Biochemist: The target is an M67 family peptidase from Paenibacillus thalictri.

Target sequence: MSLSIYKLRCIGGIHMKAFIYRSVLKRMIEYGQTQLPYEACGVLLGDVEAAATFVHTFVPVPNISTGPLNHFLMDPLHLLPYIKETSGAPRLAGFYHTHPLAPAIPSEQDLLTEWHTVPTHWIVSYAAPSNPHVRCYRYDSIGRGTVYESVCFSVCEDNRT

Starting minibinder: QEKERIKAKLKKALEIIAKRNGYIPKNVVEFIKFLMGQDEDMLKRVLKPLIEEQGNNPEVIKALKQ

Structural biologist: All structures and binding effects here are model predictions, so experiments might show something different.

Biochemist: The first variant has serine in place of the binder's Glu30 and alanine in place of Phe31. Glu30 lies against the target's Glu114 to Thr117, hydrogen bonding to His116 and Thr117. Phe31 meets the target's Pro76, Leu79, Leu80, Ile83 and Trp115. Is predicted binding better or worse?

Structural biologist: Far worse, and the model finds no reliable placement for the binder. Losing polar anchoring and hydrophobic bulk together probably explains it, though their shares can't be separated.

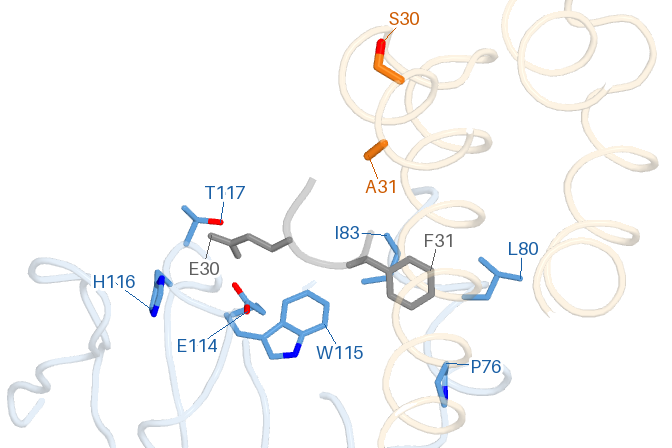
Serine and alanine in place of Glu30 and Phe31, overlaid on the earlier pose near Ile83, Trp115 and Thr117, with old side chains gray, new ones orange and target residues blue. Each close-up shows one of several predicted models, with close polar atoms joined by dashes; only those that persist from model to model count as bonds in the text.

Biochemist: Tag lysine in place of Arg45 as better, worse or a tie. The arginine forms a salt bridge with the target's Asp75 and rests on Leu77.

Structural biologist: A predicted tie. Lysine loses the bridge and only grazes Leu77, so that ion pair seems dispensable.

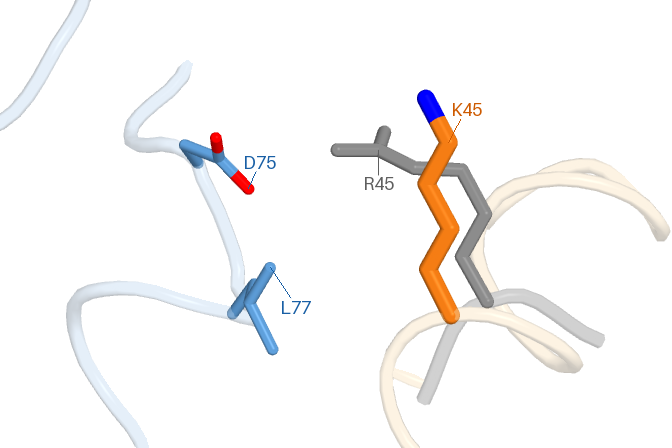
Lysine in place of Arg45, with the target's Asp75 and Leu77.

Biochemist: Does phenylalanine in place of Gln38, a loop residue just brushing the target's Leu73 and Pro76, raise, lower or preserve binding?

Structural biologist: It raises predicted binding, making this the running best. The ring settles against both residues, likely covering their nonpolar surface better than glutamine does. The binder's Leu50 also reaches the target's Leu80.

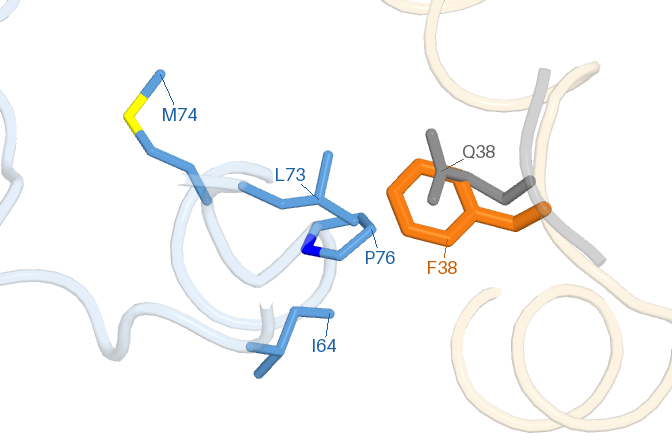
Phenylalanine in place of Gln38, with the target's Leu73 and Pro76.

Biochemist: Would ordering isoleucine in place of Asn27 and lysine in place of Pro49 give me a better binder? Asn27 hydrogen bonds to the target's Ile83 backbone, and Pro49 touches its Leu77.

Structural biologist: Yes, a better one by prediction, and both changes carry forward. Ile27 trades the hydrogen bond for contact with the target's Leu92 and Trp115. Lys49 keeps Leu77, which the binder's Met42 now touches too. Added hydrophobic contact could help, as could removing proline from the third helix.

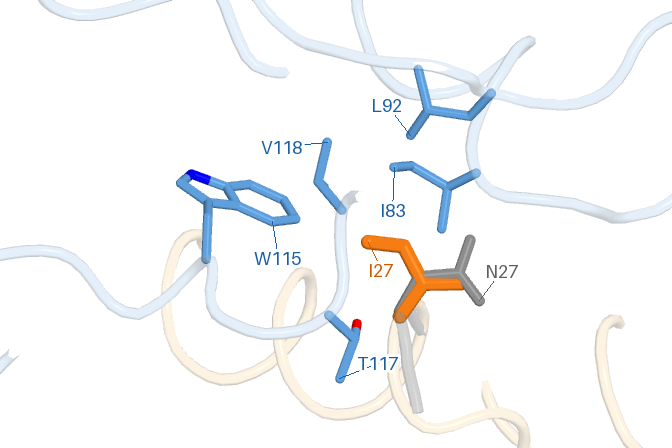
Isoleucine in place of Asn27, with the target's Ile83, Leu92 and Trp115.

Biochemist: Does tyrosine in place of Glu30, which hydrogen bonds to the target's His116 and Thr117, bind better or worse than the running best?

Structural biologist: Worse, the model predicts. Tyrosine still lies against the target's Glu114, Trp115 and Thr117, but the hydrogen bonds vanish. A new salt bridge from the binder's Lys33 to Glu114 apparently can't compensate.

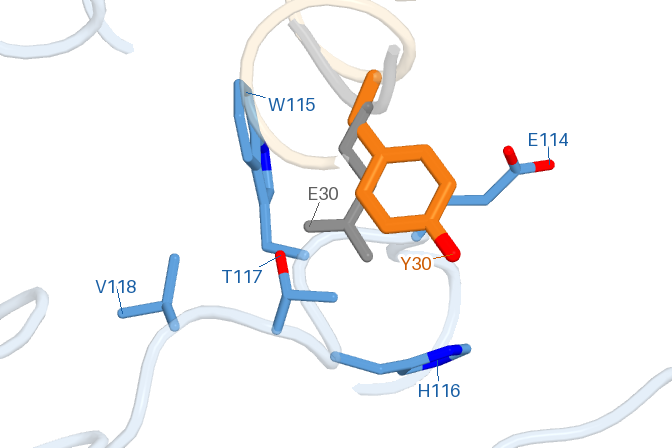
Tyrosine in place of Glu30, with the target's Glu114 to Val118.

Biochemist: How would you tag proline in place of Lys26 with tyrosine in place of Phe34? Lys26 touches the target's Thr117, and Phe34 its Leu73, Pro76, Leu79 and Trp115.

Structural biologist: A computed tie, so neither is kept. Proline retains Thr117. Tyrosine gives up Pro76 but hydrogen bonds to the target's Met74 backbone, perhaps an even exchange.

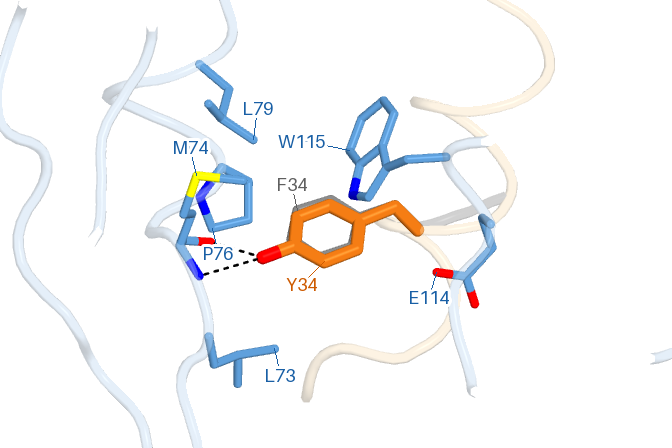
Tyrosine in place of Phe34, with the target's Leu73, Met74, Pro76 and Trp115.

Biochemist: Arg20, in a binder loop, hydrogen bonds to the target's Glu85 backbone. What does glutamate in place of Arg20 do to binding?

Structural biologist: It preserves predicted binding, despite losing that bond and bringing two negative charges close. Perhaps the flexible loop lets them avoid each other.

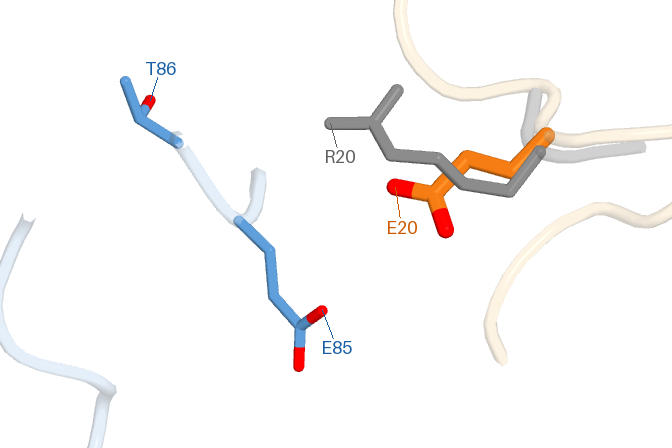
Glutamate in place of Arg20, with the target's Glu85 and Thr86.

Biochemist: Would threonine in place of Val28, with tyrosine in place of Phe34, give me a better binder? Val28 now only skims the target's Ile83, while Phe34 sits among its Leu73, Pro76, Leu79 and Trp115.

Structural biologist: Yes, the prediction improves, and this becomes the running best. The new hydroxyls bond to the target's backbone, Thr28 at Ile83 and Tyr34 at Met74. The binder's Arg20 gains a salt bridge to Glu85, and its Val46 and Lys49 reach Leu80. Tyrosine's earlier tie points toward threonine or the combination, but threonine is untested alone.

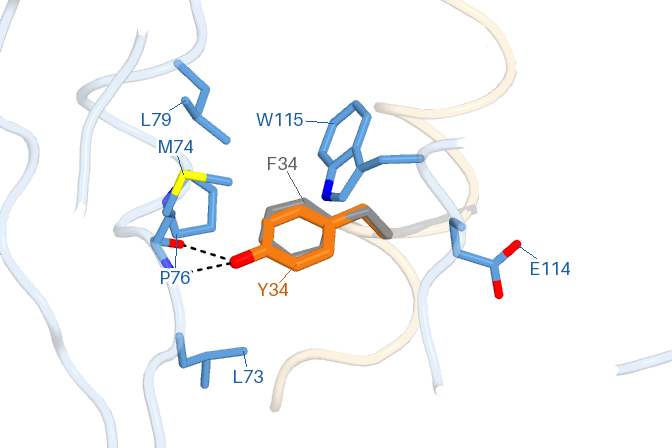
Tyrosine in place of Phe34, with the target's Met74, Leu79 and Trp115.

Biochemist: Next come histidine in place of Arg20, which pairs with the target's Glu85, and arginine in place of Phe38, which covers its Leu73 and Pro76. Better or worse?

Structural biologist: Neither; predicted binding looks about equal. His20 makes no lasting contact, while Arg38 covers the same two residues, probably with its hydrocarbon stem. An aromatic ring seems optional there.

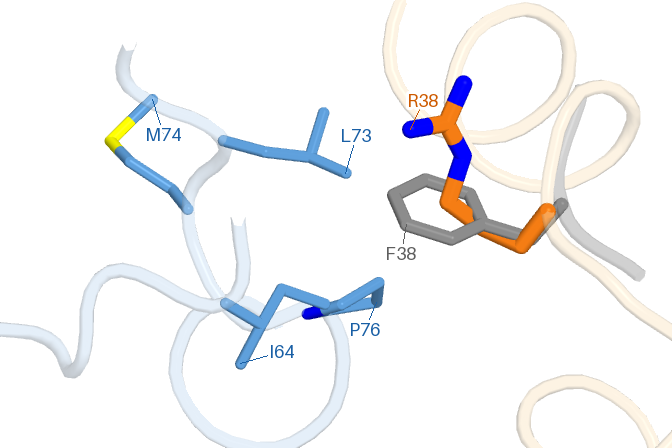
Arginine in place of Phe38, with the target's Leu73 and Pro76.

Biochemist: Tag leucine in place of Phe31 with methionine in place of Phe38. Phe31 spans the target's Pro76, Leu79, Leu80, Ile83 and Trp115, and Phe38 its Leu73 and Pro76.

Structural biologist: Worse, as modelled. Met38 keeps both partners, but Leu31 retains only Trp115. The binder's Tyr23 and Ile24 gain contact with Ile83, while Thr28 loses its bond there, Ile27 leaves Trp115 and Arg20 loses its bridge. I suspect leucine underfills the site, though neither change is isolated.

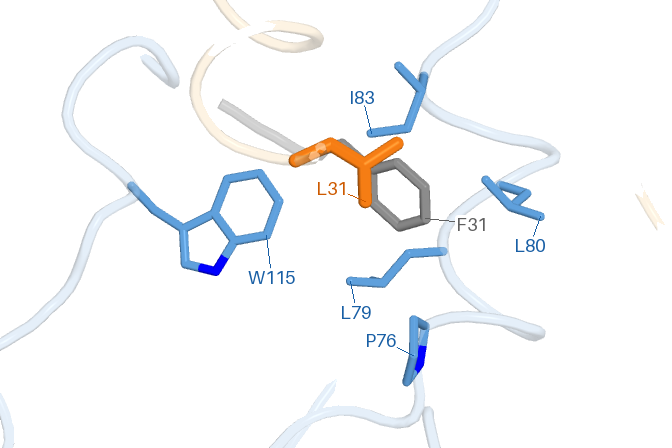
Leucine in place of Phe31, with the target's Leu79, Leu80, Ile83 and Trp115.

Biochemist: Does proline in place of Lys26, which touches the target's Thr117, raise, lower or preserve binding by itself?

Structural biologist: It preserves it in the model. The contact stays, and proline is generally tolerated at the start of a helix, as here.

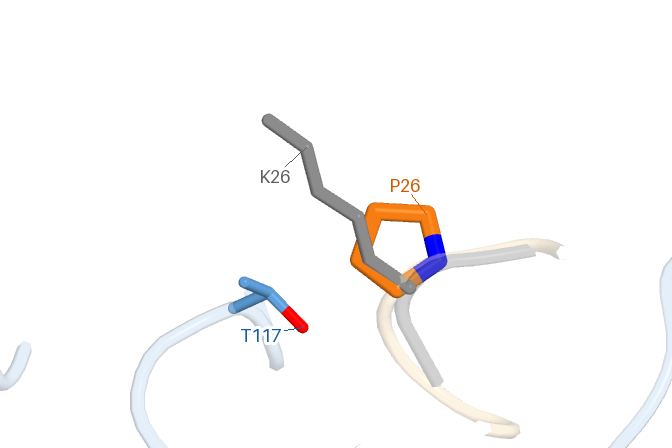
Proline in place of Lys26, with the target's Thr117.

Biochemist: Would ordering glutamine in place of Glu30 and serine in place of Leu50 improve my binder? Glu30 bonds to the target's His116 and Thr117, and Leu50 leans on its Leu80.

Structural biologist: No, the prediction is far worse. Gln30 bonds to Thr117's side chain and the target's Glu114 backbone, but loses the His116 and Thr117 backbone bonds. Ser50 hardly reaches Leu80. An amide probably accepts backbone hydrogen bonds less well than a carboxylate, though serine may share the blame.

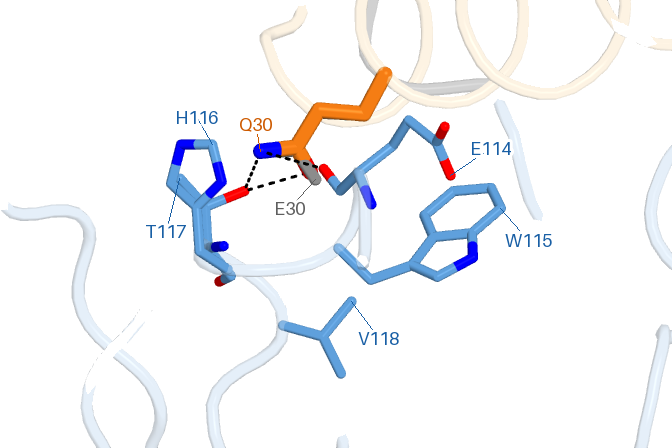
Glutamine in place of Glu30, with the target's Glu114 to Val118.

Biochemist: Take aspartate in place of Glu30, the partner of the target's His116 and Thr117, and aspartate in place of Glu53, which has no stable target contact. Better or worse?

Structural biologist: About equal in predicted binding. Asp30 touches less of the loop but keeps the hydrogen bonds, and Asp53 stays clear. The carboxylate appears to matter more than side-chain length.

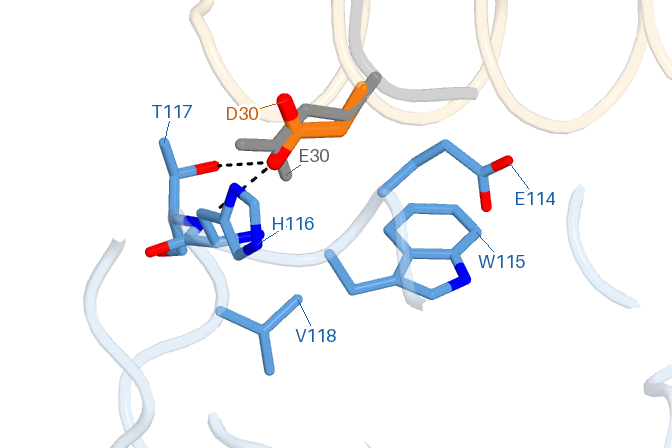
Aspartate in place of Glu30, with the target's Trp115, His116 and Thr117.

Biochemist: What tag goes on tyrosine in place of Glu30 with methionine in place of Tyr34? Glu30 bonds to the target's His116 and Thr117. Tyr34 bonds to its Met74 and contacts Leu73, Leu79 and Trp115.

Structural biologist: Far worse, by prediction. Both positions lose their hydrogen bonds, Met34 touches only the target's Pro76 and Trp115, and Arg20's bridge disappears. Tyr30 alone did less harm in an earlier design, so losing the ring at 34 probably adds to the cost.

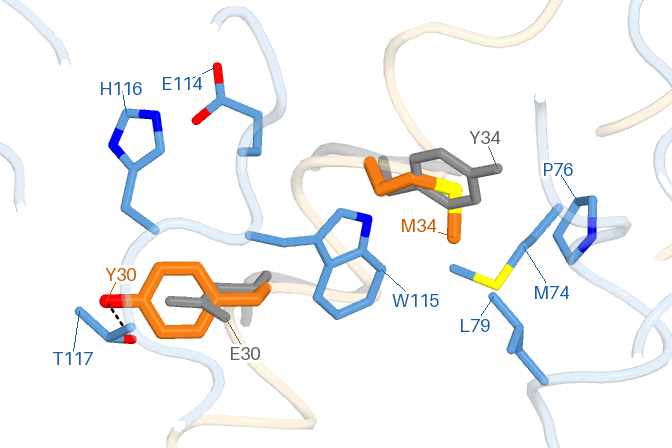
Tyrosine and methionine in place of Glu30 and Tyr34, with the target's Met74, Pro76, Trp115 and Thr117.

Biochemist: How does lysine in place of Arg20 affect binding, given the arginine's salt bridge and hydrogen bond to the target's Glu85?

Structural biologist: It preserves computed binding. Lysine merely brushes the target's Glu85 and Ser87, again suggesting this position contributes little.

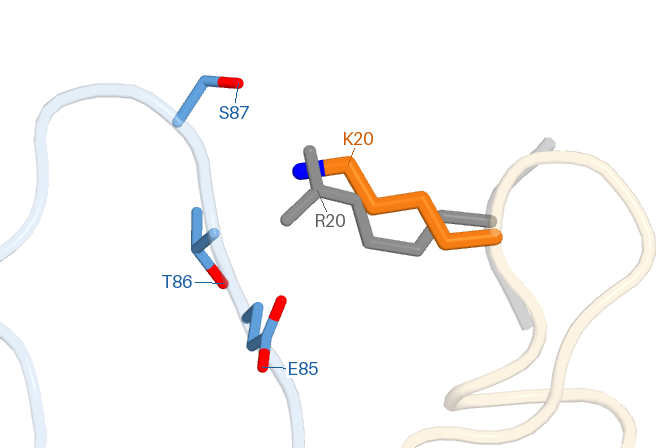
Lysine in place of Arg20, with the target's Glu85 and Ser87.

Biochemist: Would valine in place of Tyr34 and leucine in place of Met42 give a better binder? Tyr34 meets the target's Leu73, Met74, Leu79 and Trp115, and Met42 its Pro76 and Leu77.

Structural biologist: No, a worse one is expected. Val34 touches only the target's Glu114 and Trp115, with no hydrogen bond, and Leu42 loses Leu77. Reduced coverage is the likely cause, and either change could contribute.

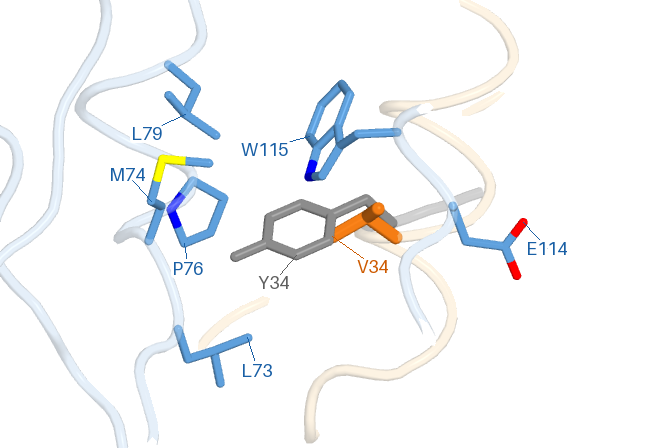
Valine in place of Tyr34, with the target's Leu73, Met74, Glu114 and Trp115.

Biochemist: Consider isoleucine in place of Lys3, away from the interface, with proline in place of Lys26, against the target's Thr117. Better or worse?

Structural biologist: Neither, the model says. Ile3 makes no lasting contact and Pro26 keeps Thr117, leaving the interface much the same.

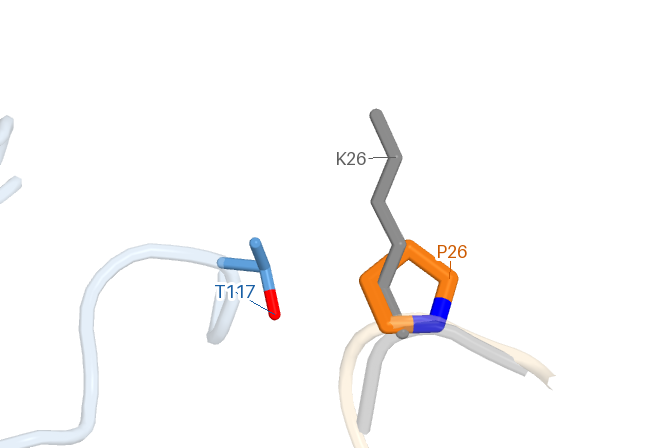
Proline in place of Lys26, with the target's Thr117.

Biochemist: Tag isoleucine in place of Leu50, which rests on the target's Leu80.

Structural biologist: A predicted tie, although the contact is lost. It seems peripheral, which points toward glutamine in the earlier variant with Ser50, unless serine disturbs the binder's own fold.

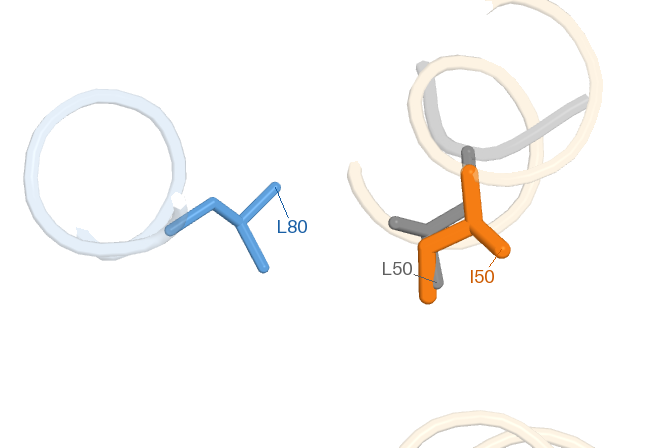
Isoleucine in place of Leu50, with the target's Leu80.

Biochemist: Does tyrosine in place of Arg45, which now only lies against the target's Leu77, raise, lower or preserve binding?

Structural biologist: It lowers predicted binding. Tyrosine keeps Leu77, but the binder's Lys49 loses the target's Leu80. Since lysine is tolerated at 45, positive charge or flexibility may matter, though the contacts don't settle it.

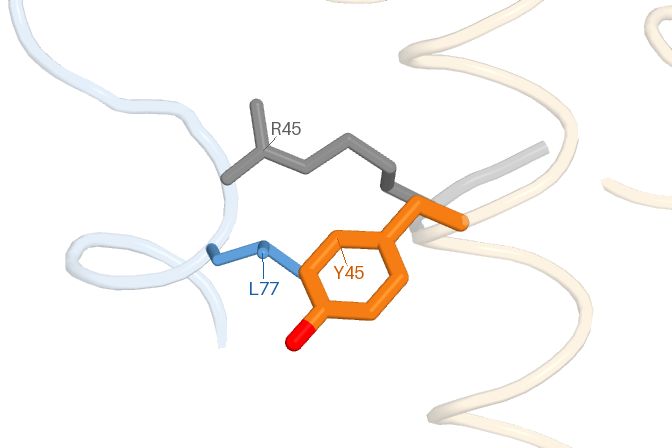
Tyrosine in place of Arg45, with the target's Leu77.

Biochemist: Which design comes out best overall?

Structural biologist: The one carrying Ile27, Thr28, Tyr34, Phe38 and Lys49. It is predicted to bind far better than the start, with a confidently modelled interface.

Final sequence: QEKERIKAKLKKALEIIAKRNGYIPKITVEFIKYLMGFDEDMLKRVLKKLIEEQGNNPEVIKALKQ

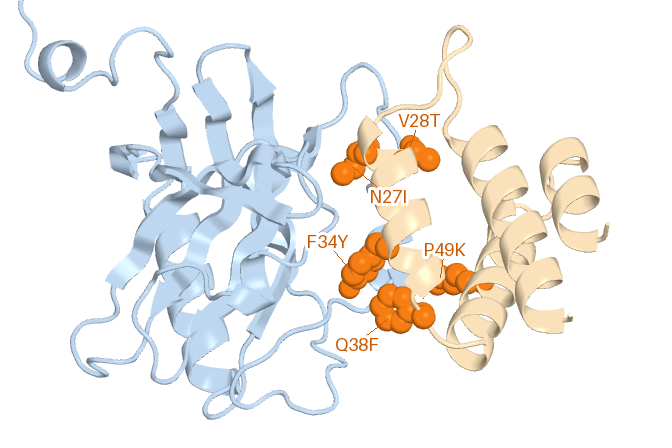
The final complex, with the target pale blue, the binder pale orange and side chains differing from the start as orange spheres.

Biochemist: What does this target want from a binder?

Structural biologist: The predictions favor an interface centered on the binder's second helix. Position 30 needs a carboxylate, glutamate or aspartate, to accept hydrogen bonds from the target's His116 and Thr117. Phenylalanine at 31 and an aromatic ring at 34 cover the target's hydrophobic patch around Leu79 and Trp115.

Around that core, they favor a side chain at 38 that covers the target's Leu73 and Pro76. Isoleucine at 27, against the target's Leu92 and Trp115, and threonine at 28, bonding to its Ile83 backbone, also appear favorable, though each arrives with another change. The binder's Met42, Val46 and Lys49 extend the contact along the target's Leu77 and Leu80.

Binder positions 20 and 26 look tolerant, and the salt bridges to the target's Asp75 and Glu85 seem to add little. The predictions argue against removing the carboxylate at 30, putting smaller nonaromatic residues at 31 or 34, and placing tyrosine at 45.